Nanobody substitutions against a bacterial Tsi6 domain-containing protein

The nanobody covers a mostly helical surface of its target, a bacterial Tsi6 domain-containing protein. Glutamates and other polar side chains lie there among phenylalanines, and a short loop completes the site. All structures and binding effects described here come from computation rather than experiment.

Target sequence: MSQEDIKIAICKRALATFLTKKNVVEPQIQESIVNQLNFLISYFQGLNSDREKLFELTFGHFATREIDPSEEEIISALKSAFYVASQTRNGLKLDLKVLGIDT

Starting nanobody: EVQLVESGGGLVQPGGSLRLSCAASGFSLRYYSMSWVRQAPGKGLEWIGRIKVSGRTDYNPSLKSLVTISRDNSKNTLYLQMNSLRAEDTATYYCARERLGSFGSPPNGLAALDYWGQGTTVTVSS

Structure prediction before any mutation:
């Protein structure tokens, strides 16, 4: 799989995982997280070229502060997607060990 | 409690400059887009511009050459620098916080702003 294919898969998994439970966060925060993940998916698919938006992402902060710590799967998935976005905006490749992906 | 308090308004002569401050409490400025808006006497609200989470700015094109928006995240304070002031710039100036659900959208001006300060009045008069 290419680096871009891995980035898309991680962001899609994060979105799907986040939406498995209702009322994990308040509605305004949920809308924000969903919109940010949809942006990332479209960005890595080449459908959105707005690199500046990579620097506007806040969902990593909200994953640690707004979600009940017992929601470990949701929080882990969001943190993985935020790592992907952070590496991308800094011009860095993914470290698959950080993502828990064996080679 | 979310609060926004503007200061630095007053009387200034045409051609002068002024820096307005907006002290935020109850939230961290660094995670929100923040806007400045003004209202001249007897007129509607006019969006001036915003500073986004990244620190990048968007301005009303008619005001872009006259204003600069900045922030100091360590002081939780937003600023509006205004230069070459004219009588038409006489207004009450508000700072406002953008709601979180509007990520990445073009500026909608006023509809995305959920908390407003009480305003500070600037009078430009010779």
């Amino acid at each position: 799989m290419s680096q871009e294919d891995i980035k898309i898969a991680i962001c899609k998994r994060a979105l799907a995982t986040f939406l498995t439970k209702k009322n994990v966060v308040e509605p305004q925060i949920q809308e924000s997280i969903v919109n940010q993940l949809n942006f990332l998916i479209s960005y890595f698919q080449g459908l959105n070229s707005d690199r500046e938006k990579l620097f506007e992402l806040t969902f990593g902060h909200f994953a640690t502060r707004e979600i009940d710590p017992s929601e470990e799967e949701i929080i882990s998935a969001l943190k993985s997607a935020f790592y992907v976005a952070s590496q991308t905006r800094n011009g860095l490749k993914l470290d698959l060990k950080v993502l828990g992906i064996d080679t | 409690e979310v609060q926004l308090v503007e200061s630095g308004g007053g009387l200034v002569q045409p051609g002068g400059s002024l820096r307005l401050s907006c002290a935020a409490s109850g939230f961290s400025l660094r995670y929100y887009s923040m806007s400045w808006v003004r209202q001249a006497p007897g007129k509607g609200l006019e969006w001036i511009g915003r500073i986004k989470v990244s620190g990048r700015t968007d301005y009303n094109p008619s005001l872009k050459s006259l204003v600069t928006i900045s922030r100091d995240n360590s002081k939780n304070t937003l600023y509006l620098q205004m230069n070459s002031l004219r009588a038409e710039d006489t207004a009450t100036y508000y700072c406002a916080r953008e709601r979180l659900g509007s990520f990445g959208s073009p500026p909608n001006g006023l509809a995305a702003l959920d908390y407003w300060g009480q305003g500070t009045t600037v009078t430009v008069s010779s």

Numbering is sequential along each chain, not by an antibody scheme, and residues belong to the binder unless marked as the target's. Each trial is made from, and compared with, the reference: the best design so far.

1. What does F103W do in CDR3? Prediction: The effect is large and positive, and this variant becomes the reference. Both rings lie against target N35, Q36, F39, K53, E56 and L57, but tryptophan also hydrogen-bonds to the backbone of target E56. Its larger ring and NH donor probably suit this partly polar pocket. Nearby, R99 loses its salt bridge to target E31, and the G101 backbone bond moves from target N35 to Q28.

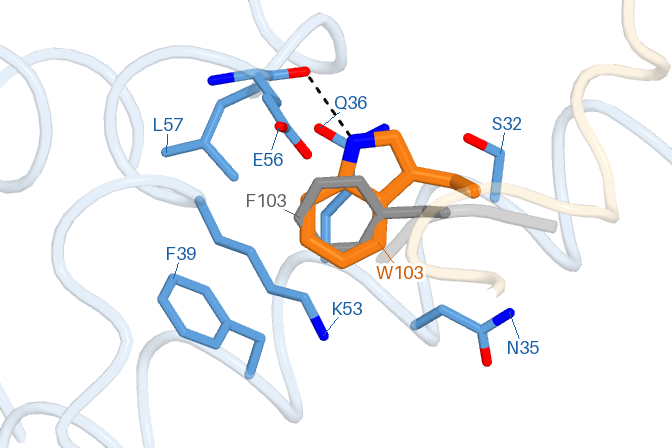
F103W is shown with the old side chain gray, the new one orange and target residues, including F39, K53 and E56, blue. The close-ups each come from a single predicted structure, whose polar contacts are dashed; only those that persist from model to model count as bonds in the text.

2. How does V53L in CDR2 fare? Prediction: The effect is negative. Leucine touches target E56 and T58 as valine does, but Y31 loses contact with target T58, and S54 with target F55. The longer side chain may displace its neighbours, despite some added CDR3 contacts.

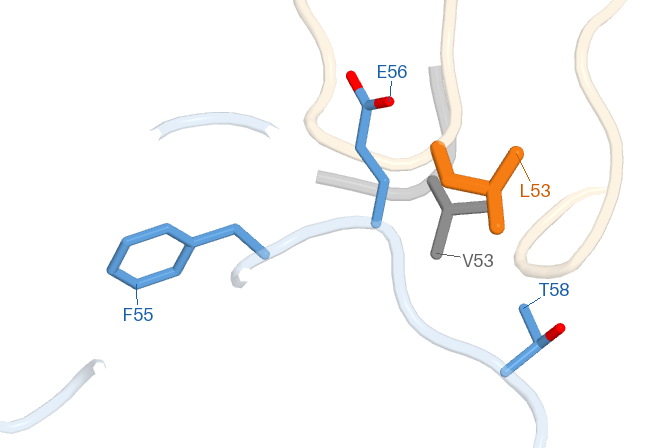
V53L is shown beside target F55, E56 and T58.

3. What follows from S54L in CDR2 with L100F in CDR3? Prediction: A large negative effect. In the reference, S54 rests against target F55, while L100 meets target F62 and bonds through its backbone to target S32. The variant cannot be placed reliably on the target, and either enlargement could be responsible.

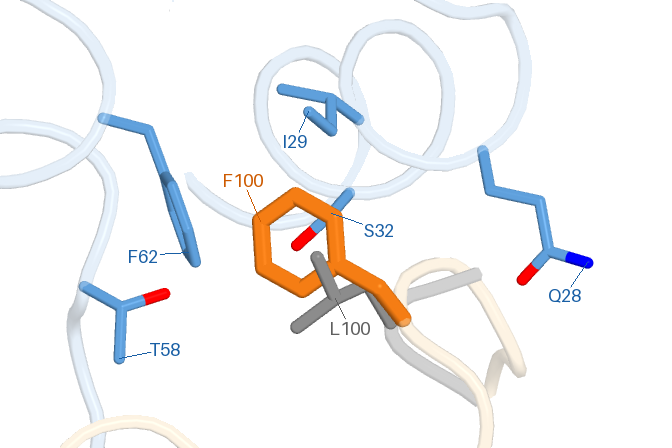
L100F is overlaid on the reference pose near target Q28, S32 and F62.

4. What does S54T do? Prediction: Its effect is strongly negative. Serine lies against target F55, whereas the threonine variant has no dependable modelled placement. Threonine keeps a hydroxyl but adds a methyl group, so space here may be tight.

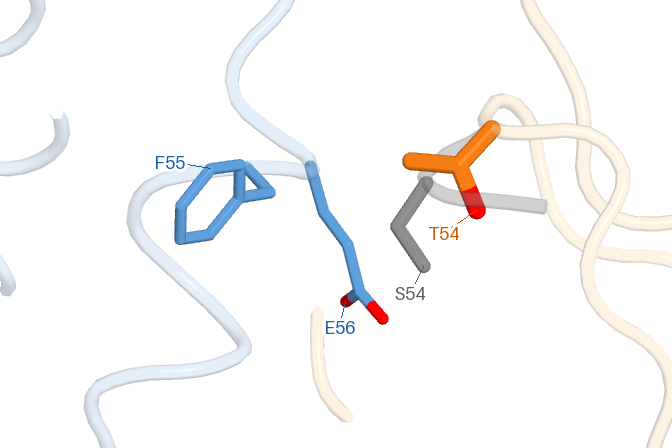
S54T appears with target F55 and E56.

5. How do E98R and R99N in CDR3 fare together? Prediction: The effect is large and negative. E98 has no stable target contact in the reference, and R99 leans on target Q28. The variant's position is uncertain, so a disturbed loop cannot be distinguished from the loss of arginine's reach.

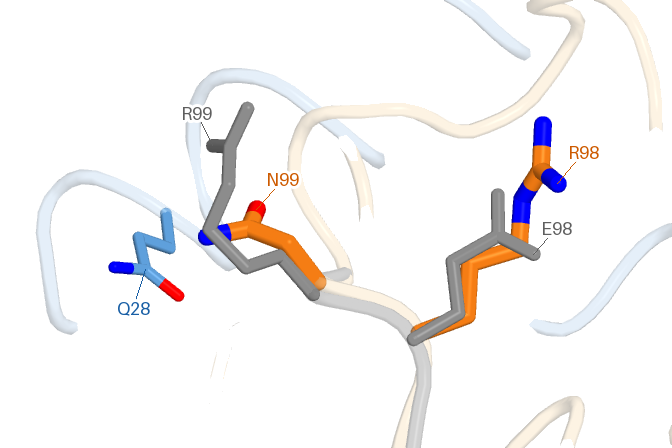
E98R and R99N are shown with target Q28.

6. What about A111G in CDR3? Prediction: The effect is roughly neutral, and the reference stays. Neither residue steadily touches the target, so the methyl group seems dispensable. G101 regains a backbone hydrogen bond to target N35 without evident benefit.

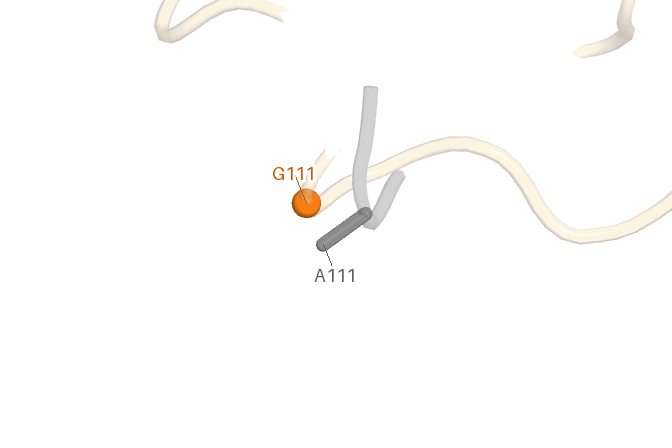
A111G is shown with no target residue close enough to draw.

7. What happens with V53H? Prediction: A strongly negative effect results. Valine fits against target E56 and T58, but histidine leaves the binding arrangement unresolved. Together with V53L, this suggests a preference for a compact side chain.

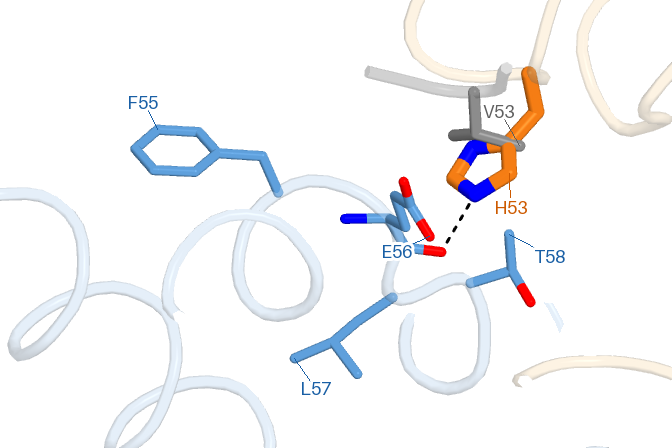
V53H appears beside target F55, E56, L57 and T58.

8. What comes of Y31T in CDR1 with R56Y in CDR2? Prediction: The pair has a large negative effect. In the reference, Y31 touches target T58 and H61, and R56 forms a salt bridge with target E52. No reliable complex emerges for the variant. Losing the ring at 31, the charge at 56, or both could account for this.

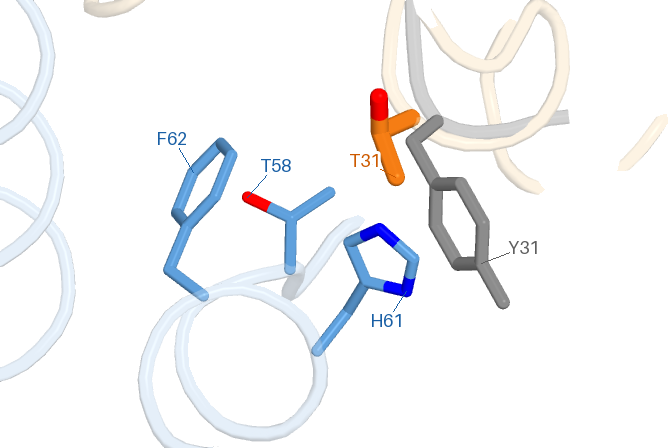
Y31T is shown near target T58, H61 and F62.

9. How does G109D in CDR3 fare? Prediction: The effect is positive, and D109 joins the reference. Neither glycine nor aspartate steadily contacts the target. Elsewhere, L100 gains contact with target Q28 and G101 a backbone bond to target N35, while Y31 and V53 lose packing against target T58 and E56, respectively. An indirect influence on loop shape is possible, but the contacts leave the cause open.

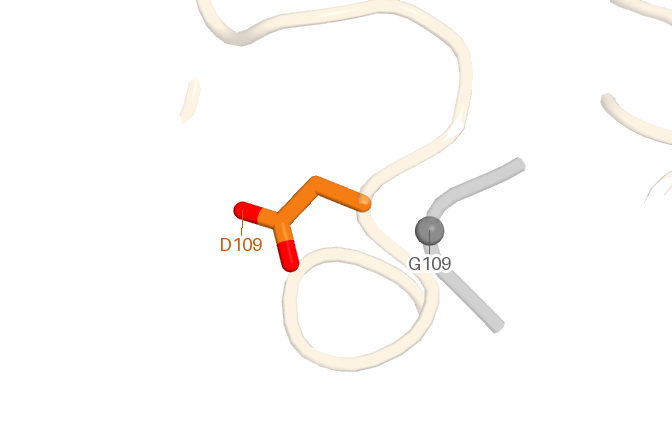
G109D is shown with no target residue in drawing range.

10. What do L29F and R30Y do in CDR1? Prediction: Their joint effect is positive, and both are carried forward. Position 29 makes no steady target contact before or after. Unlike arginine, Y30 lies against target H61 and hydrogen-bonds to target R65. Y31 shifts from target H61 to target F62 and E66, hydrogen-bonding to the latter. This trial alone cannot divide the credit.

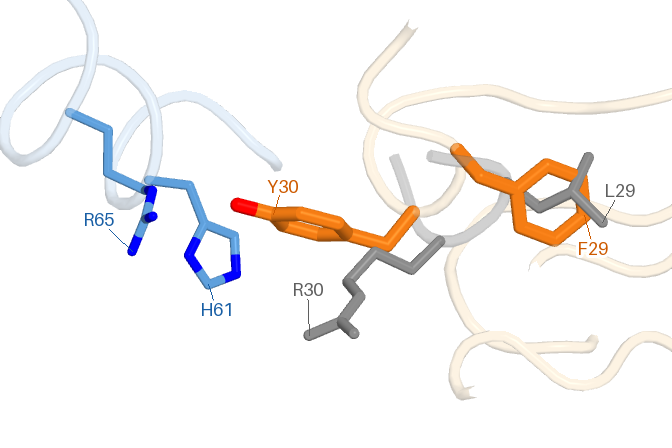
L29F and R30Y appear with target H61 and R65.

11. What is the effect of S54N? Prediction: It is negative. In this reference, serine hydrogen-bonds to target E56 through both backbone and side chain. Asparagine keeps the contact with target F55 but loses those bonds, and the V53 backbone bond to target E56 goes too. New salt bridges from K52 to target E52 and E56 apparently do not compensate.

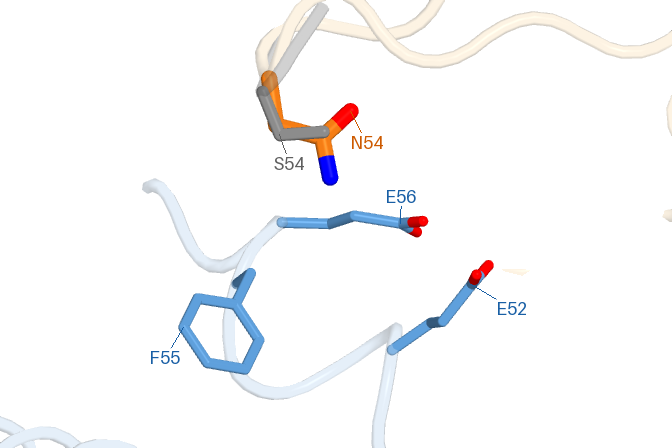
S54N is shown beside target E52, F55 and E56.

12. How does L100P fare? Prediction: The substitution has a negative effect. Proline retains the contact with target Q28 and the backbone bond to target S32, but touches target I29 instead of F62. Y31 also leaves target F62, and the CDR1 hydrogen bonds to target R65 and E66 disappear. Although other contacts form, leucine's nonpolar reach is probably missed.

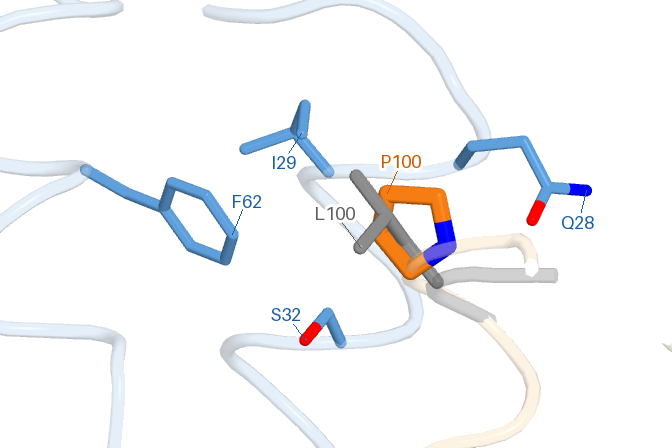
L100P appears among target Q28, I29, S32 and F62.

13. What follows from G101N with G104I in CDR3? Prediction: The effect is strongly negative. The G101 backbone bonds to target Q28 and N35, and that of G104 to target K53. Asparagine adds packing against target Q28 and E31, and isoleucine against target K53 and E56, but of those bonds only the one to target N35 survives. R99 and L100 also lose target Q28. One or both side chains may obstruct the loop's close approach.

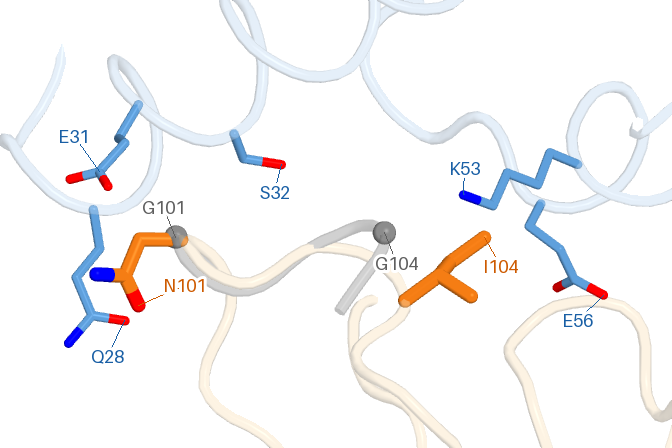
G101N and G104I are shown with target Q28, E31, K53 and E56.

14. What does S54L do alone? Prediction: It has a large negative effect. Leucine still touches target F55, but positions 53 and 54 lose their hydrogen bonds to target E56, which instead gains a salt bridge from K52. Threonine, asparagine and leucine all fall short, suggesting that serine's small size lets its hydroxyl and backbone sit close to the target.

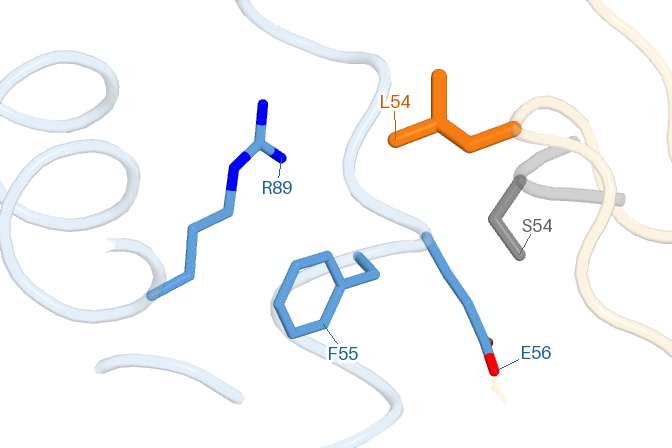
S54L appears near target F55, E56 and R89.

15. What happens with W103F in the current reference? Prediction: The effect is large and negative. Phenylalanine contacts the same pocket residues but cannot donate the ring hydrogen bond to the backbone of target E56. G101 and G104 also lose backbone bonds to target Q28 and K53, though L100 gains one to target Q28. This mirrors trial 1 and supports a role for tryptophan's ring NH.

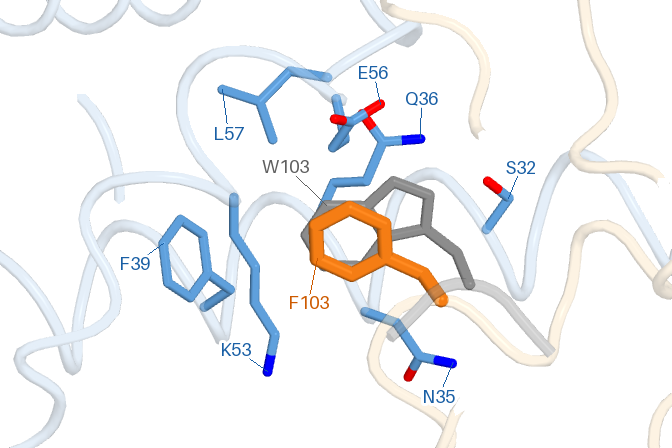
W103F is shown among target N35, Q36, F39, K53, E56 and L57.

16. How does R56W fare? Prediction: Its effect is negative. Arginine touches target F55 in this reference, and tryptophan touches both target E52 and F55. The added contact does not explain the result, though losing a positive charge near target glutamates might.

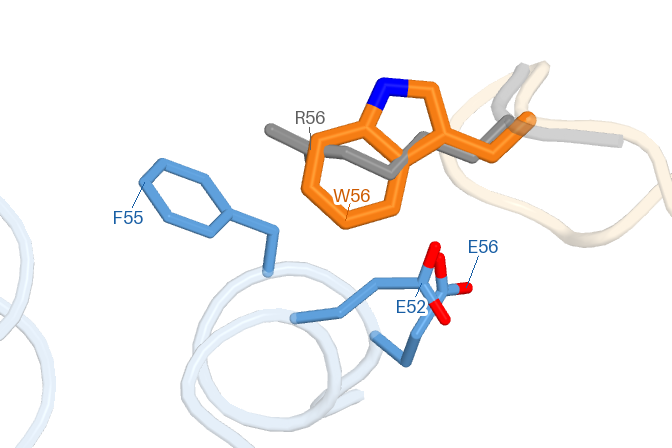
R56W appears beside target E52, F55 and E56.

17. What does Y30P do? Prediction: The effect is about neutral, so the reference stands. Proline gives up tyrosine's contacts with target H61 and R65, and Y31 moves from target F62 and E66 back to target H61. The two CDR1 arrangements seem similarly acceptable.

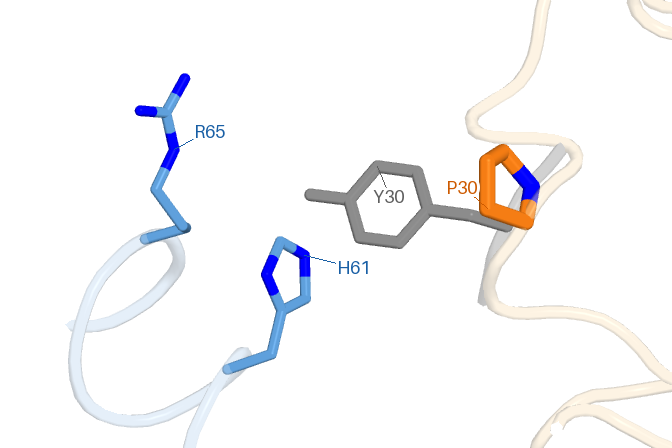
Y30P is shown with target H61 and R65.

18. What about Y30R? Prediction: The effect is essentially neutral, and Y30 stays. Arginine has no steady target contact, and Y31 trades target F62 and E66 for packing and a hydrogen bond with target H61. Because this variant keeps only L29F from trial 10, that gain may owe more to F29, perhaps through support of the loop.

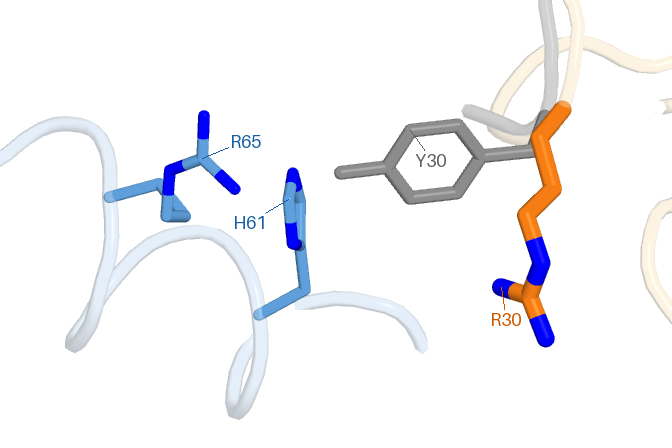
Y30R appears near target H61 and R65.

19. What is the effect of K52Q in CDR2? Prediction: It is negative. Both side chains rest against target E56, so the contacts offer no explanation. Lysine's positive charge plausibly complements this acidic patch even without a steady salt bridge.

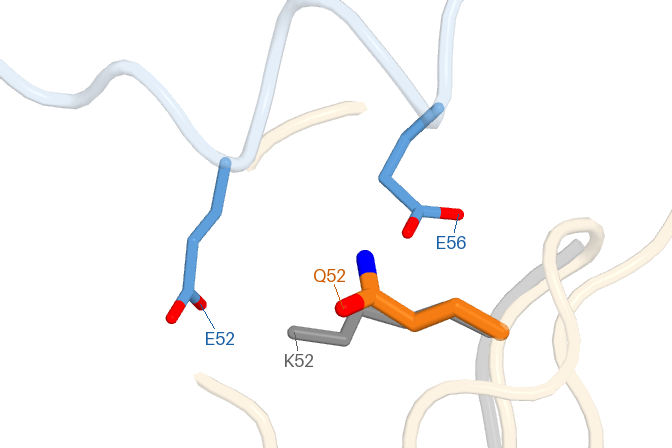
K52Q is shown beside target E52 and E56.

The best design overall comes from trial 10 and carries L29F, R30Y, F103W and G109D. Relative to the start, their combined predicted effect is large and positive.

Final nanobody: EVQLVESGGGLVQPGGSLRLSCAASGFSFYYYSMSWVRQAPGKGLEWIGRIKVSGRTDYNPSLKSLVTISRDNSKNTLYLQMNSLRAEDTATYYCARERLGSWGSPPNDLAALDYWGQGTTVTVSS

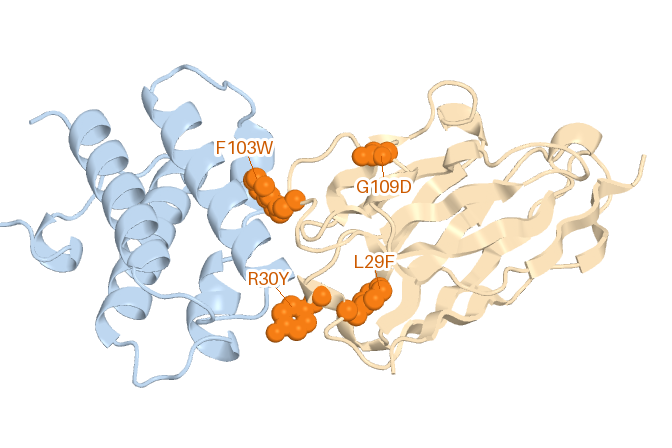
The whole final complex shows the target in pale blue and the binder in pale orange, with side chains that differ from the start as orange spheres.

The predictions favor an interface carried by CDR3 and CDR2. In CDR3, the clearest preference is tryptophan at 103, which fills the pocket around target F39 and L57 and hydrogen-bonds to the backbone of target E56. Leucine at 100 reaches target F62, and glycines at 101 and 104, tested only together, offer backbone hydrogen bonds. In CDR2, the favored residues are compact valine at 53, small hydrogen-bonding serine at 54, and positively charged side chains at 52 and 56 near the target's glutamates.

Aspartate at 109 and probably phenylalanine at 29 appear to help indirectly, while positions 30 and 111 tolerate the substitutions tried. The predictions disfavor extra bulk at 53 or 54, phenylalanine at 103, proline at 100 and the uncharged replacements tried at 52 and 56. They also disfavor the pairs E98R with R99N, Y31T with R56Y, and G101N with G104I, without singling out either member.